# Tuning a minibinder against a bacterial PilZ domain-containing protein

The target is a bacterial PilZ domain-containing protein.

Target sequence: MRRTSLTGSERRTTQRFSMRLPLTVRWTTGAAVGETSTESRDVSSRGVYFFLSKDVKEGSPVEILLTLPNEITLAGPVRVRCLGRVQRTEPREEGAVGVVAAIERYEFLRSEE

Starting binder: PSEEEISELQQKIYMILKLIFEVQDRRRKGGTEISRREMAYILSLFSKQKKLRERIKEEEEEQ

Modelled complex:
């Protein structure tokens, strides 16, 4: 009897969307907090793939401030707060690190202009 | 893309954002939490809008 995590076949209904969106990412490593601005490669209802210039530990709590720019909304920029954890990382060229964050909560924020 | 396609997508995006922000206004909360199903729907709309805007830009550049 198989007891592994849910298979990709069973839940491939979660569609990932290839969108390069501006992000500000904060993560915690022990007592230290990292923060940087970057971009997504793809987003879904369960996760975000984004880029860092340094590695980050699996399981680290992350807070992502994602911006849906006016060019897409046509109603002003929309900011989305995503709370989750680093699920895994993968090396990429030029010292970049691809980070998969599993997101547990999404909140749409009111735009303050 | 047809004028109807553009208008329908824009209306859907406008409506979902309006509903989200009406909830925030009435409750004065810092943000509106969205379920995974709602987020999937919203992302599908914005993905379509992104592709549509890219096609429009490409057509304008060909002129």
């Amino acid at each position: 009897m198989r007891r592994t995590s849910l298979t990709g076949s069973e839940r491939r209904t979660t569609q990932r969307f290839s969108m390069r969106l501006p992000l500000t990412v904060r993560w915690t490593t022990g007592a230290a907090v990292g923060e940087t601005s970057t971009e997504s490669r793809d987003v879904s209802s369960r996760g975000v793939y984004f880029f860092l210039s340094k590695d980050v530990k699996e399981g680290s709590p992350v807070e992502i401030l994602l911006t849906l720019p006016n060019e897409i909304t046509l109603a002003g920029p929309v900011r989305v707060r995503c709370l989750g954890r680093v699920q895994r990382t993968e090396p990429r060229e030029e010292g970049a690190v691809g980070v998969v964050a599993a997101i547990e909560r999404y909140e749409f924020l009111r735009s303050e202009e | 893309p047809s004028e109807e396609e553009i208008s329908e997508l824009q209306q859907k995006i406008y409506m979902i954002l309006k509903l989200i922000f009406e909830v925030q206004d009435r409750r004065r909360k810092g943000g509106t939490e969205i379920s995974r199903r709602e987020m999937a729907y919203i992302l599908s709309l914005f993905s379509k809008q992104k592709k549509l805007r890219e096609r429009i830009k490409e057509e304008e550049e060909e002129q």

Every structure and binding effect described here is a computational prediction, and none has been measured.

## Design 1: L43S, K50E

In the binder's second helix, L43 rests against target F17, V43 and S44, while K50 touches target M19. With serine and glutamate in their places, computed binding drops sharply, and the starting binder remains the current lead.

No reliable pose emerges. A small polar serine probably cannot cover the greasy patch that leucine does, though the charge reversal may also contribute.

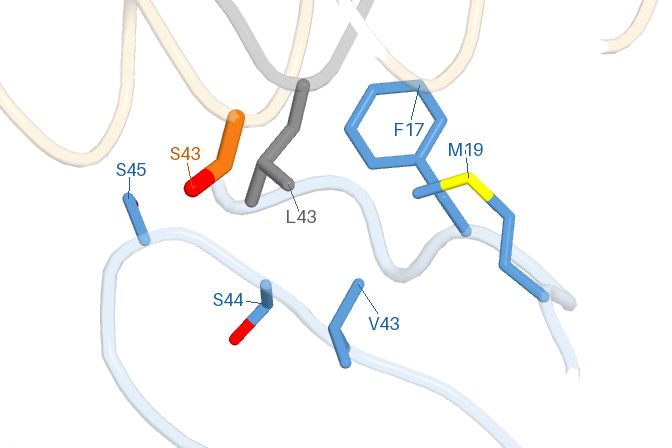
L43S overlaid on the earlier pose near target F17, V43 and S44, with the old side chain gray, the new one orange and target residues blue. Only one of the repeated predictions is pictured each time, with dashes for its possible hydrogen bonds; some don't hold up in repeat predictions, and the text doesn't count them.

## Design 2: Q10N, I20W, Q24F

These substitutions lie in the binder's first helix. Q10 touches target L74, I20 meets target F108, and Q24 hydrogen-bonds to the F108 backbone while leaning on target R110. The design ranks far worse and is set aside.

N10 and W20 keep their partners, but F24 finds no lasting contact, and binder I42 loses target F108. Two bulky rings may disturb the fit around F108.

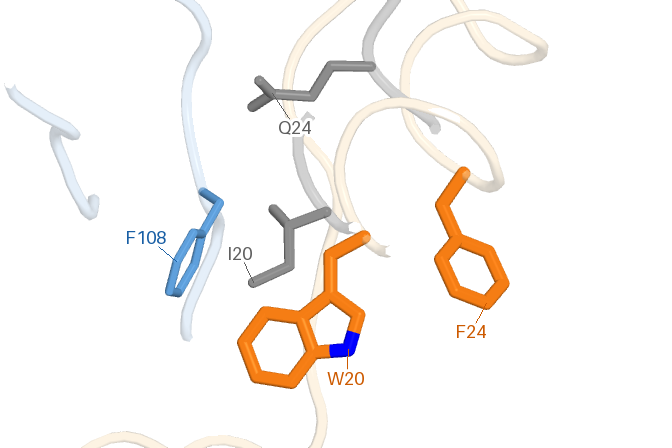
Q24F and I20W beside target F108, with the old binder overlaid on the new pose.

## Design 3: I13L, R36H

Binder I13 grazes target I72 and T73. R36, in the second helix, hydrogen-bonds to the backbones of target S45 and I103, close to the similarly charged target R46. This pair underperforms badly in silico, so the lead stands.

L13 settles against target I72. H36 keeps the S45 bond, loses the I103 bond and touches R46, E104 and Y106. Binder L17 and K50 also lose contacts, leaving the cause uncertain.

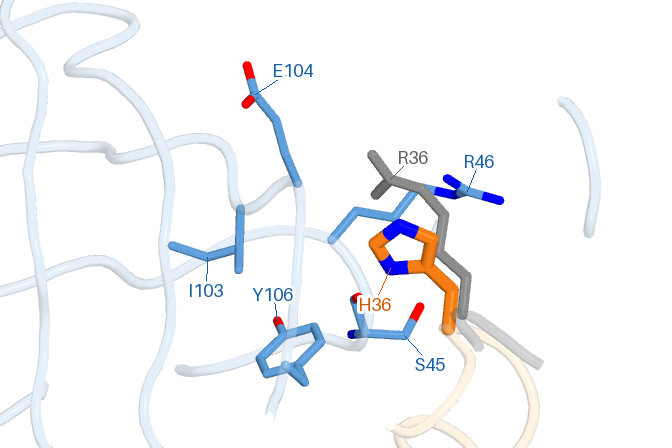
R36H among target S45, R46, I103, E104 and Y106.

## Design 4: D25S, M39S

Binder D25 only brushes target R110, whereas M39 nestles against target S45, Y106 and F108. The double serine variant is expected to be a much weaker binder and is dropped.

It has no dependable pose. Removing methionine from between two aromatic rings is the likelier cause, since serine would leave that space largely empty.

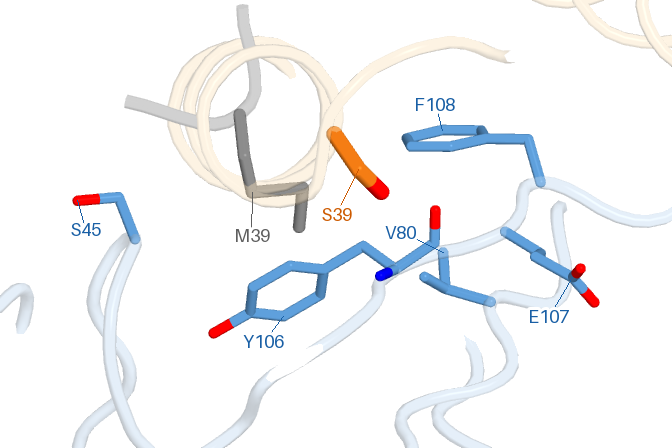
M39S overlaid on the earlier pose near target S45, Y106 and F108.

## Design 5: Y14Q, E33V, I34V

Binder Y14 has no stable partner. E33, on the binder's short strand, forms a salt bridge with target R105, and I34 pairs its backbone with target Y106 while touching F108. Computed binding goes up, and this design becomes the current lead.

Q14 grazes target L74, V34 preserves the isoleucine's contacts, and V33 lies against target R105 and E107. Valine favors strands and brings no negative charge near E107, which may outweigh the lost salt bridge. The three substitutions share the credit.

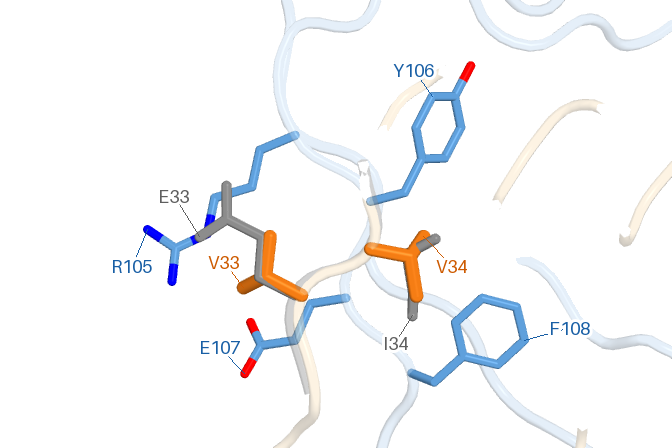
E33V and I34V along target R105, Y106, E107 and F108.

## Design 6: K29L, K50I

Binder K29 sits in a loop, just reaching target R110, and K50 touches target M19. The pair is predicted to be beneficial, and both substitutions join the lead.

L29 remains peripheral, while I50 contacts both target M19 and I72. Binder L43 also gains M19, and Q14 bonds to the target T73 backbone. Isoleucine plausibly suits this nonpolar patch better than lysine, although removing a positive charge near R110 could help too.

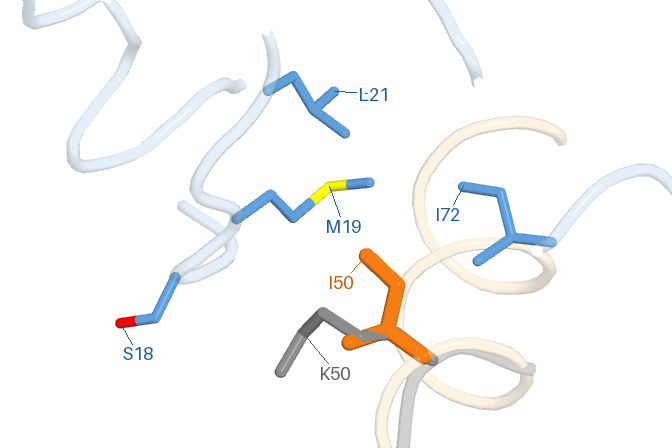
K50I near target M19, L21 and I72.

## Design 7: F21L, F46T, Q49I

Binder F21 skims target V78, L109 and S111. In the second helix, F46 covers target L68, I72 and T73, and Q49 touches I72 and bonds to its backbone. The design ranks much worse than the lead and is discarded.

The pose shifts: L21 meets target A75, T46 moves to M19 and P69, and I49 also meets P69. Losing both the ring and the hydrogen bond probably loosens the hold on the target's I72 loop.

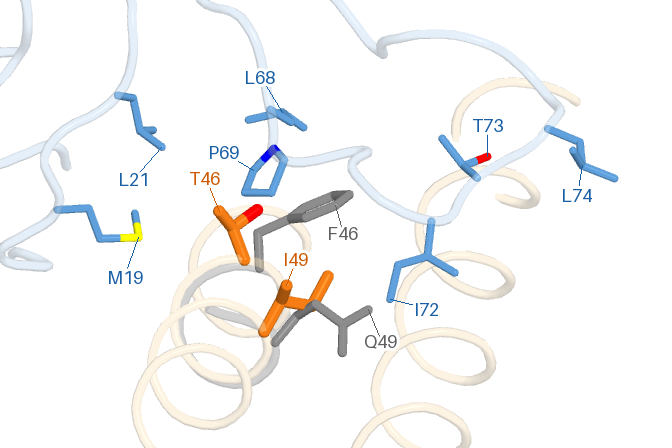
F46T and Q49I near target M19, L68, P69 and I72.

## Design 8: F21Y, T32V

Binder F21 makes only glancing contacts, and T32 pairs its backbone with target F108. Computed binding holds steady, so the lead is kept.

Y21 reaches target S111, and V32 retains the pairing, as expected for a bond that needs no particular side chain. Binder Q24 gains a bond to the target L109 backbone, while Q14 loses its bond to T73.

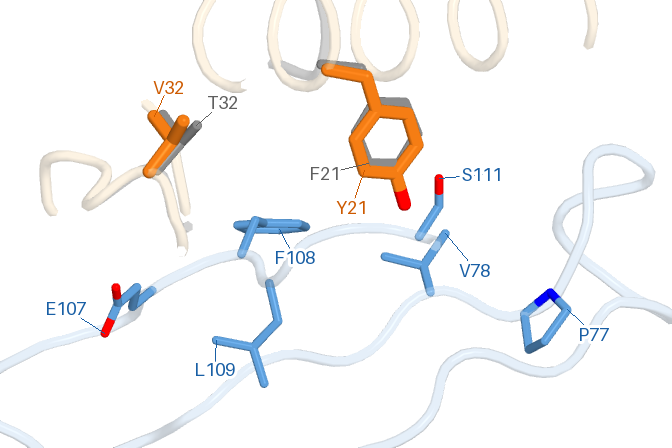
T32V and F21Y near target V78, F108, L109 and S111.

## Design 9: F46T, S47D

Binder F46 spans target L68, I72 and T73, while S47 rests on target F17. These substitutions are predicted to be strongly deleterious and are not adopted.

D47 still touches target F17, but T46 reaches only M19 and I72, and binder Q49 loses its hydrogen bond. Both designs containing F46T fare poorly, suggesting that threonine is too small for this hydrophobic surface.

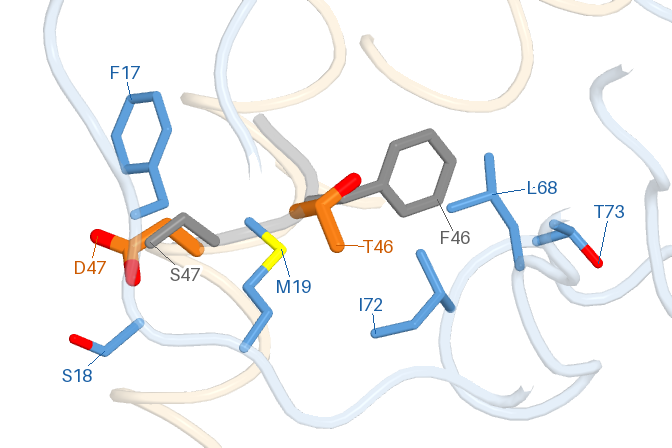
F46T and S47D near target F17, M19, L68, I72 and T73.

## Design 10: Q24V, S44Y

Binder Q24 bonds to the target F108 backbone and touches R110, and binder S44 contacts target F17. The design ranks level with the lead, which stays.

V24 keeps the R110 contact without the hydrogen bond, and Y44 stays on F17. That bond appears dispensable, unless the tyrosine compensates for it.

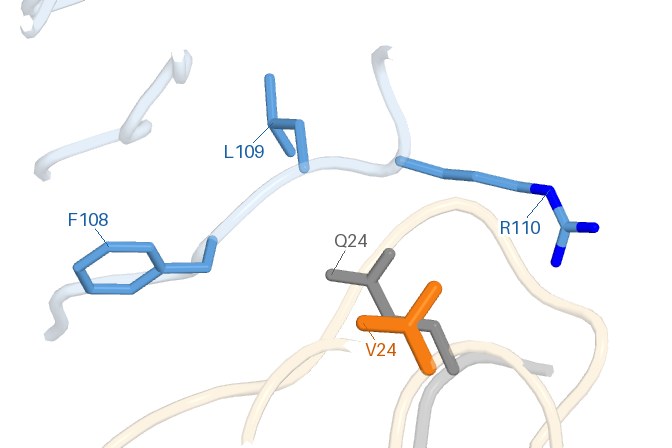
Q24V beside target F108, L109 and R110.

## Design 11: F21Y, R36H, S47D

Binder F21 lies at the interface's rim, R36 bonds to the backbones of target S45 and I103, and S47 touches target F17. The combination is predicted to be neutral and is not carried forward.

Y21 remains marginal, D47 stays on target F17, and H36 keeps the S45 bond beside R46 and E104. Tolerance of S47D here points to F46T as the main problem in design 9.

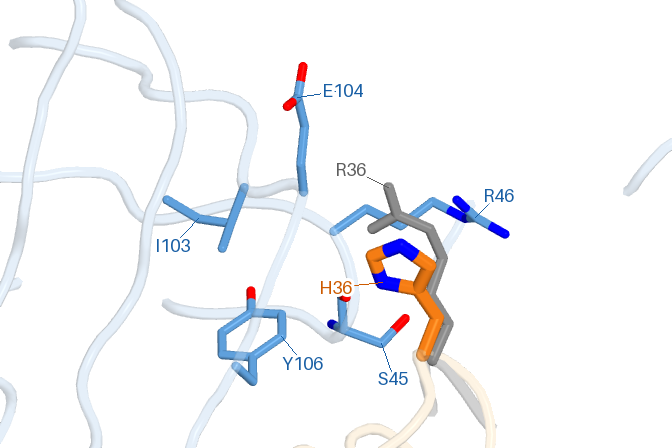
R36H near target S45, R46, I103 and E104.

## Design 12: F21Y, T32V, R36H

This is design 8 with histidine replacing binder R36, which bonds to target S45 and I103. Computed binding again barely moves, leaving the lead in place.

Y21 touches target S111, V32 stays paired with F108, and H36 bonds to S45. The comparison suggests that R36H costs little here, perhaps because reduced repulsion from target R46 offsets the lost I103 bond.

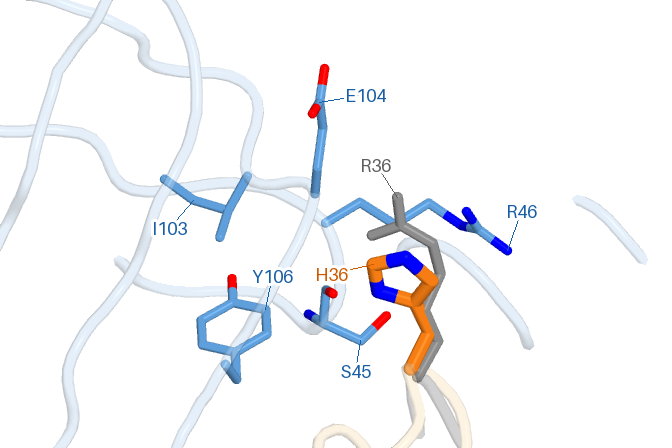
R36H with target S45, R46, E104 and Y106 around it.

## Design 13: R36H, Q49T, R53L

Binder R36 bonds to target S45 and I103, Q49 bonds to the target I72 backbone, and R53 brushes target E71 and L74. The result is expected to be a far weaker binder, and the lead is unchanged.

H36 now merely touches target R46, T49 contacts I72 without a hydrogen bond, and L53 stays peripheral. Since R36H can be tolerated, Q49T is a suspect, though losing hydrogen bonds at both ends of the helix may be what matters.

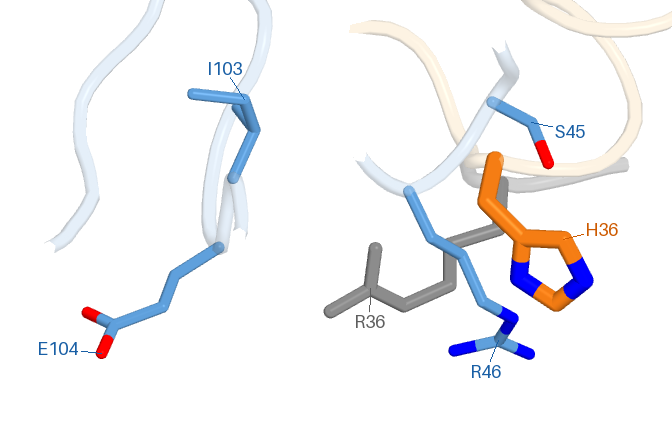
R36H next to target S45, R46, I103 and E104.

## Design 14: V33D, L43V

Binder V33 lies against target R105 and E107, and L43 contacts target F17, M19, V43 and S44. Computed binding goes down, so neither substitution is kept.

D33 restores a salt bridge with target R105 but places negative charge near E107. The shorter valine at binder position 43 reaches only target F17 and S44. Repulsion and thinner packing could each explain the decline.

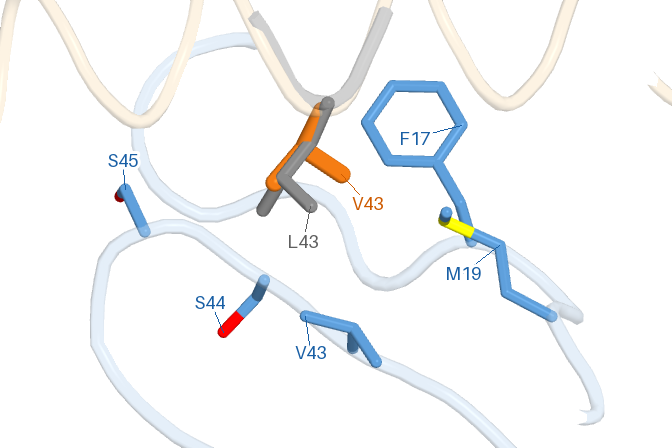
L43V facing target F17, M19, V43 and S44.

## Design 15: I13L, D25L, L43D

Binder I13 and D25 lightly touch the target, at I72/T73 and R110 respectively, while L43 fills the patch around target F17. The design ranks far below the lead and is dropped.

No trustworthy pose is found. Burying aspartate's charge against nonpolar residues is probably costly, although I13L also appeared in the poorly ranked design 3.

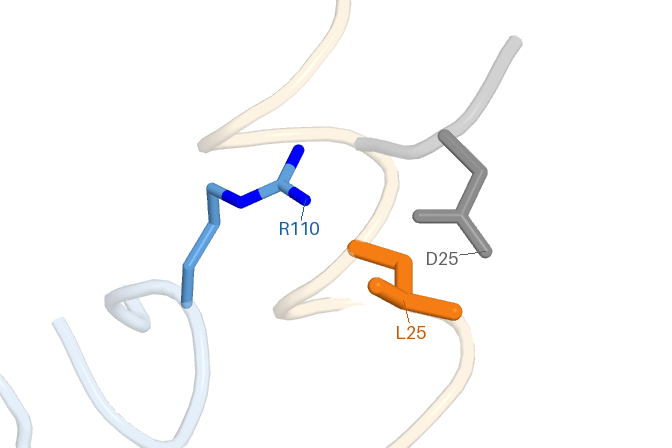
D25L overlaid on the earlier pose beside target R110.

## Design 16: L29W, V33Q, M39V

Binder L29 grazes target R110, V33 contacts target R105 and E107, and M39 meets target S45, Y106 and F108. This set underperforms in silico, and the lead holds.

W29 has no steady partner, Q33 loses target E107, and V39 no longer reaches F108. Binder Q14, Q24 and G30 lose hydrogen bonds to the target backbone. Valine may be too short at position 39, but the other substitutions cloud the picture.

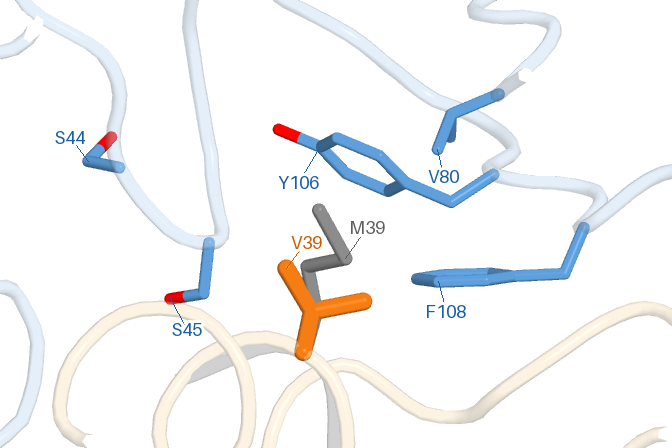
M39V near target S45, Y106 and F108.

## Design 17: I20V, F21L, L43N

Binder I20 touches target F108, F21 skims target V78, L109 and S111, and L43 sits against target F17, M19, V43 and S44. Computed binding falls steeply, and the design is set aside.

The binder has no settled pose. Asparagine is close to leucine in size, so its polarity is the likely problem, echoing the serine and aspartate variants.

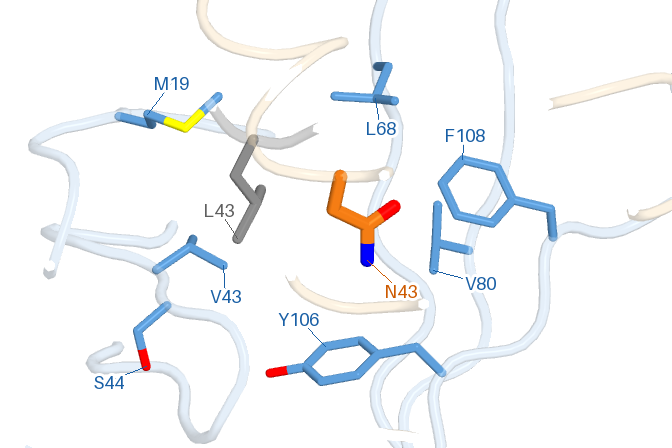
L43N overlaid on the earlier pose near target M19, V43 and S44.

## Design 18: D25R, G31S, R53M

All three binder positions are peripheral: D25 is near target R110, G31 near E107 to L109, and R53 near E71 and L74. The substitutions are predicted to be neutral together and are not retained.

R25 makes no lasting contact, S31 touches target L109, and M53 still only grazes the surface. These rim positions seem to contribute little.

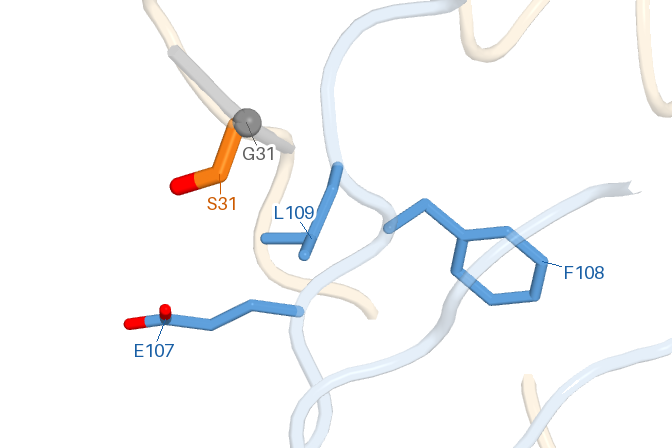
G31S beside target E107, F108 and L109.

## The final binder

Design 6 is the best overall. It carries Y14Q, K29L, E33V, I34V and K50I, has a confidently modelled interface, and is expected to be a much stronger binder than the starting design.

Final binder: PSEEEISELQQKIQMILKLIFEVQDRRRLGGTVVSRREMAYILSLFSKQIKLRERIKEEEEEQ

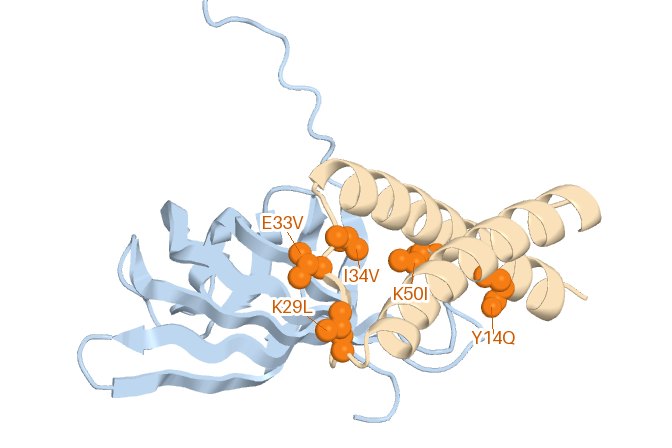
The final complex, with the target pale blue, the binder pale orange and the substituted side chains as orange spheres.

## What this target wants

The predictions favor a hydrophobic face on the binder's second helix: M39 against target Y106 and F108, L43 against target F17, M19 and V43, F46 against target L68 and I72, and I50 between target M19 and I72. Every design that shrinks position 39, 43 or 46 ranks worse, and those with polar residues there rank far worse, though each includes other substitutions.

They also favor keeping the backbone pairing of binder positions 32 and 34 with target F108 and Y106, with an uncharged valine at 33. Glutamine at binder position 49 appears worth preserving for its bond to the target I72 backbone, and position 36 accepts arginine or, in some combinations, histidine.

Binder positions 21, 25, 31, 32, 44, 47 and 53 tolerate at least some change without predicted gain. The models argue for avoiding paired bulky rings at 20 and 24, treating I13L with caution and, above all, keeping polar or charged side chains out of position 43.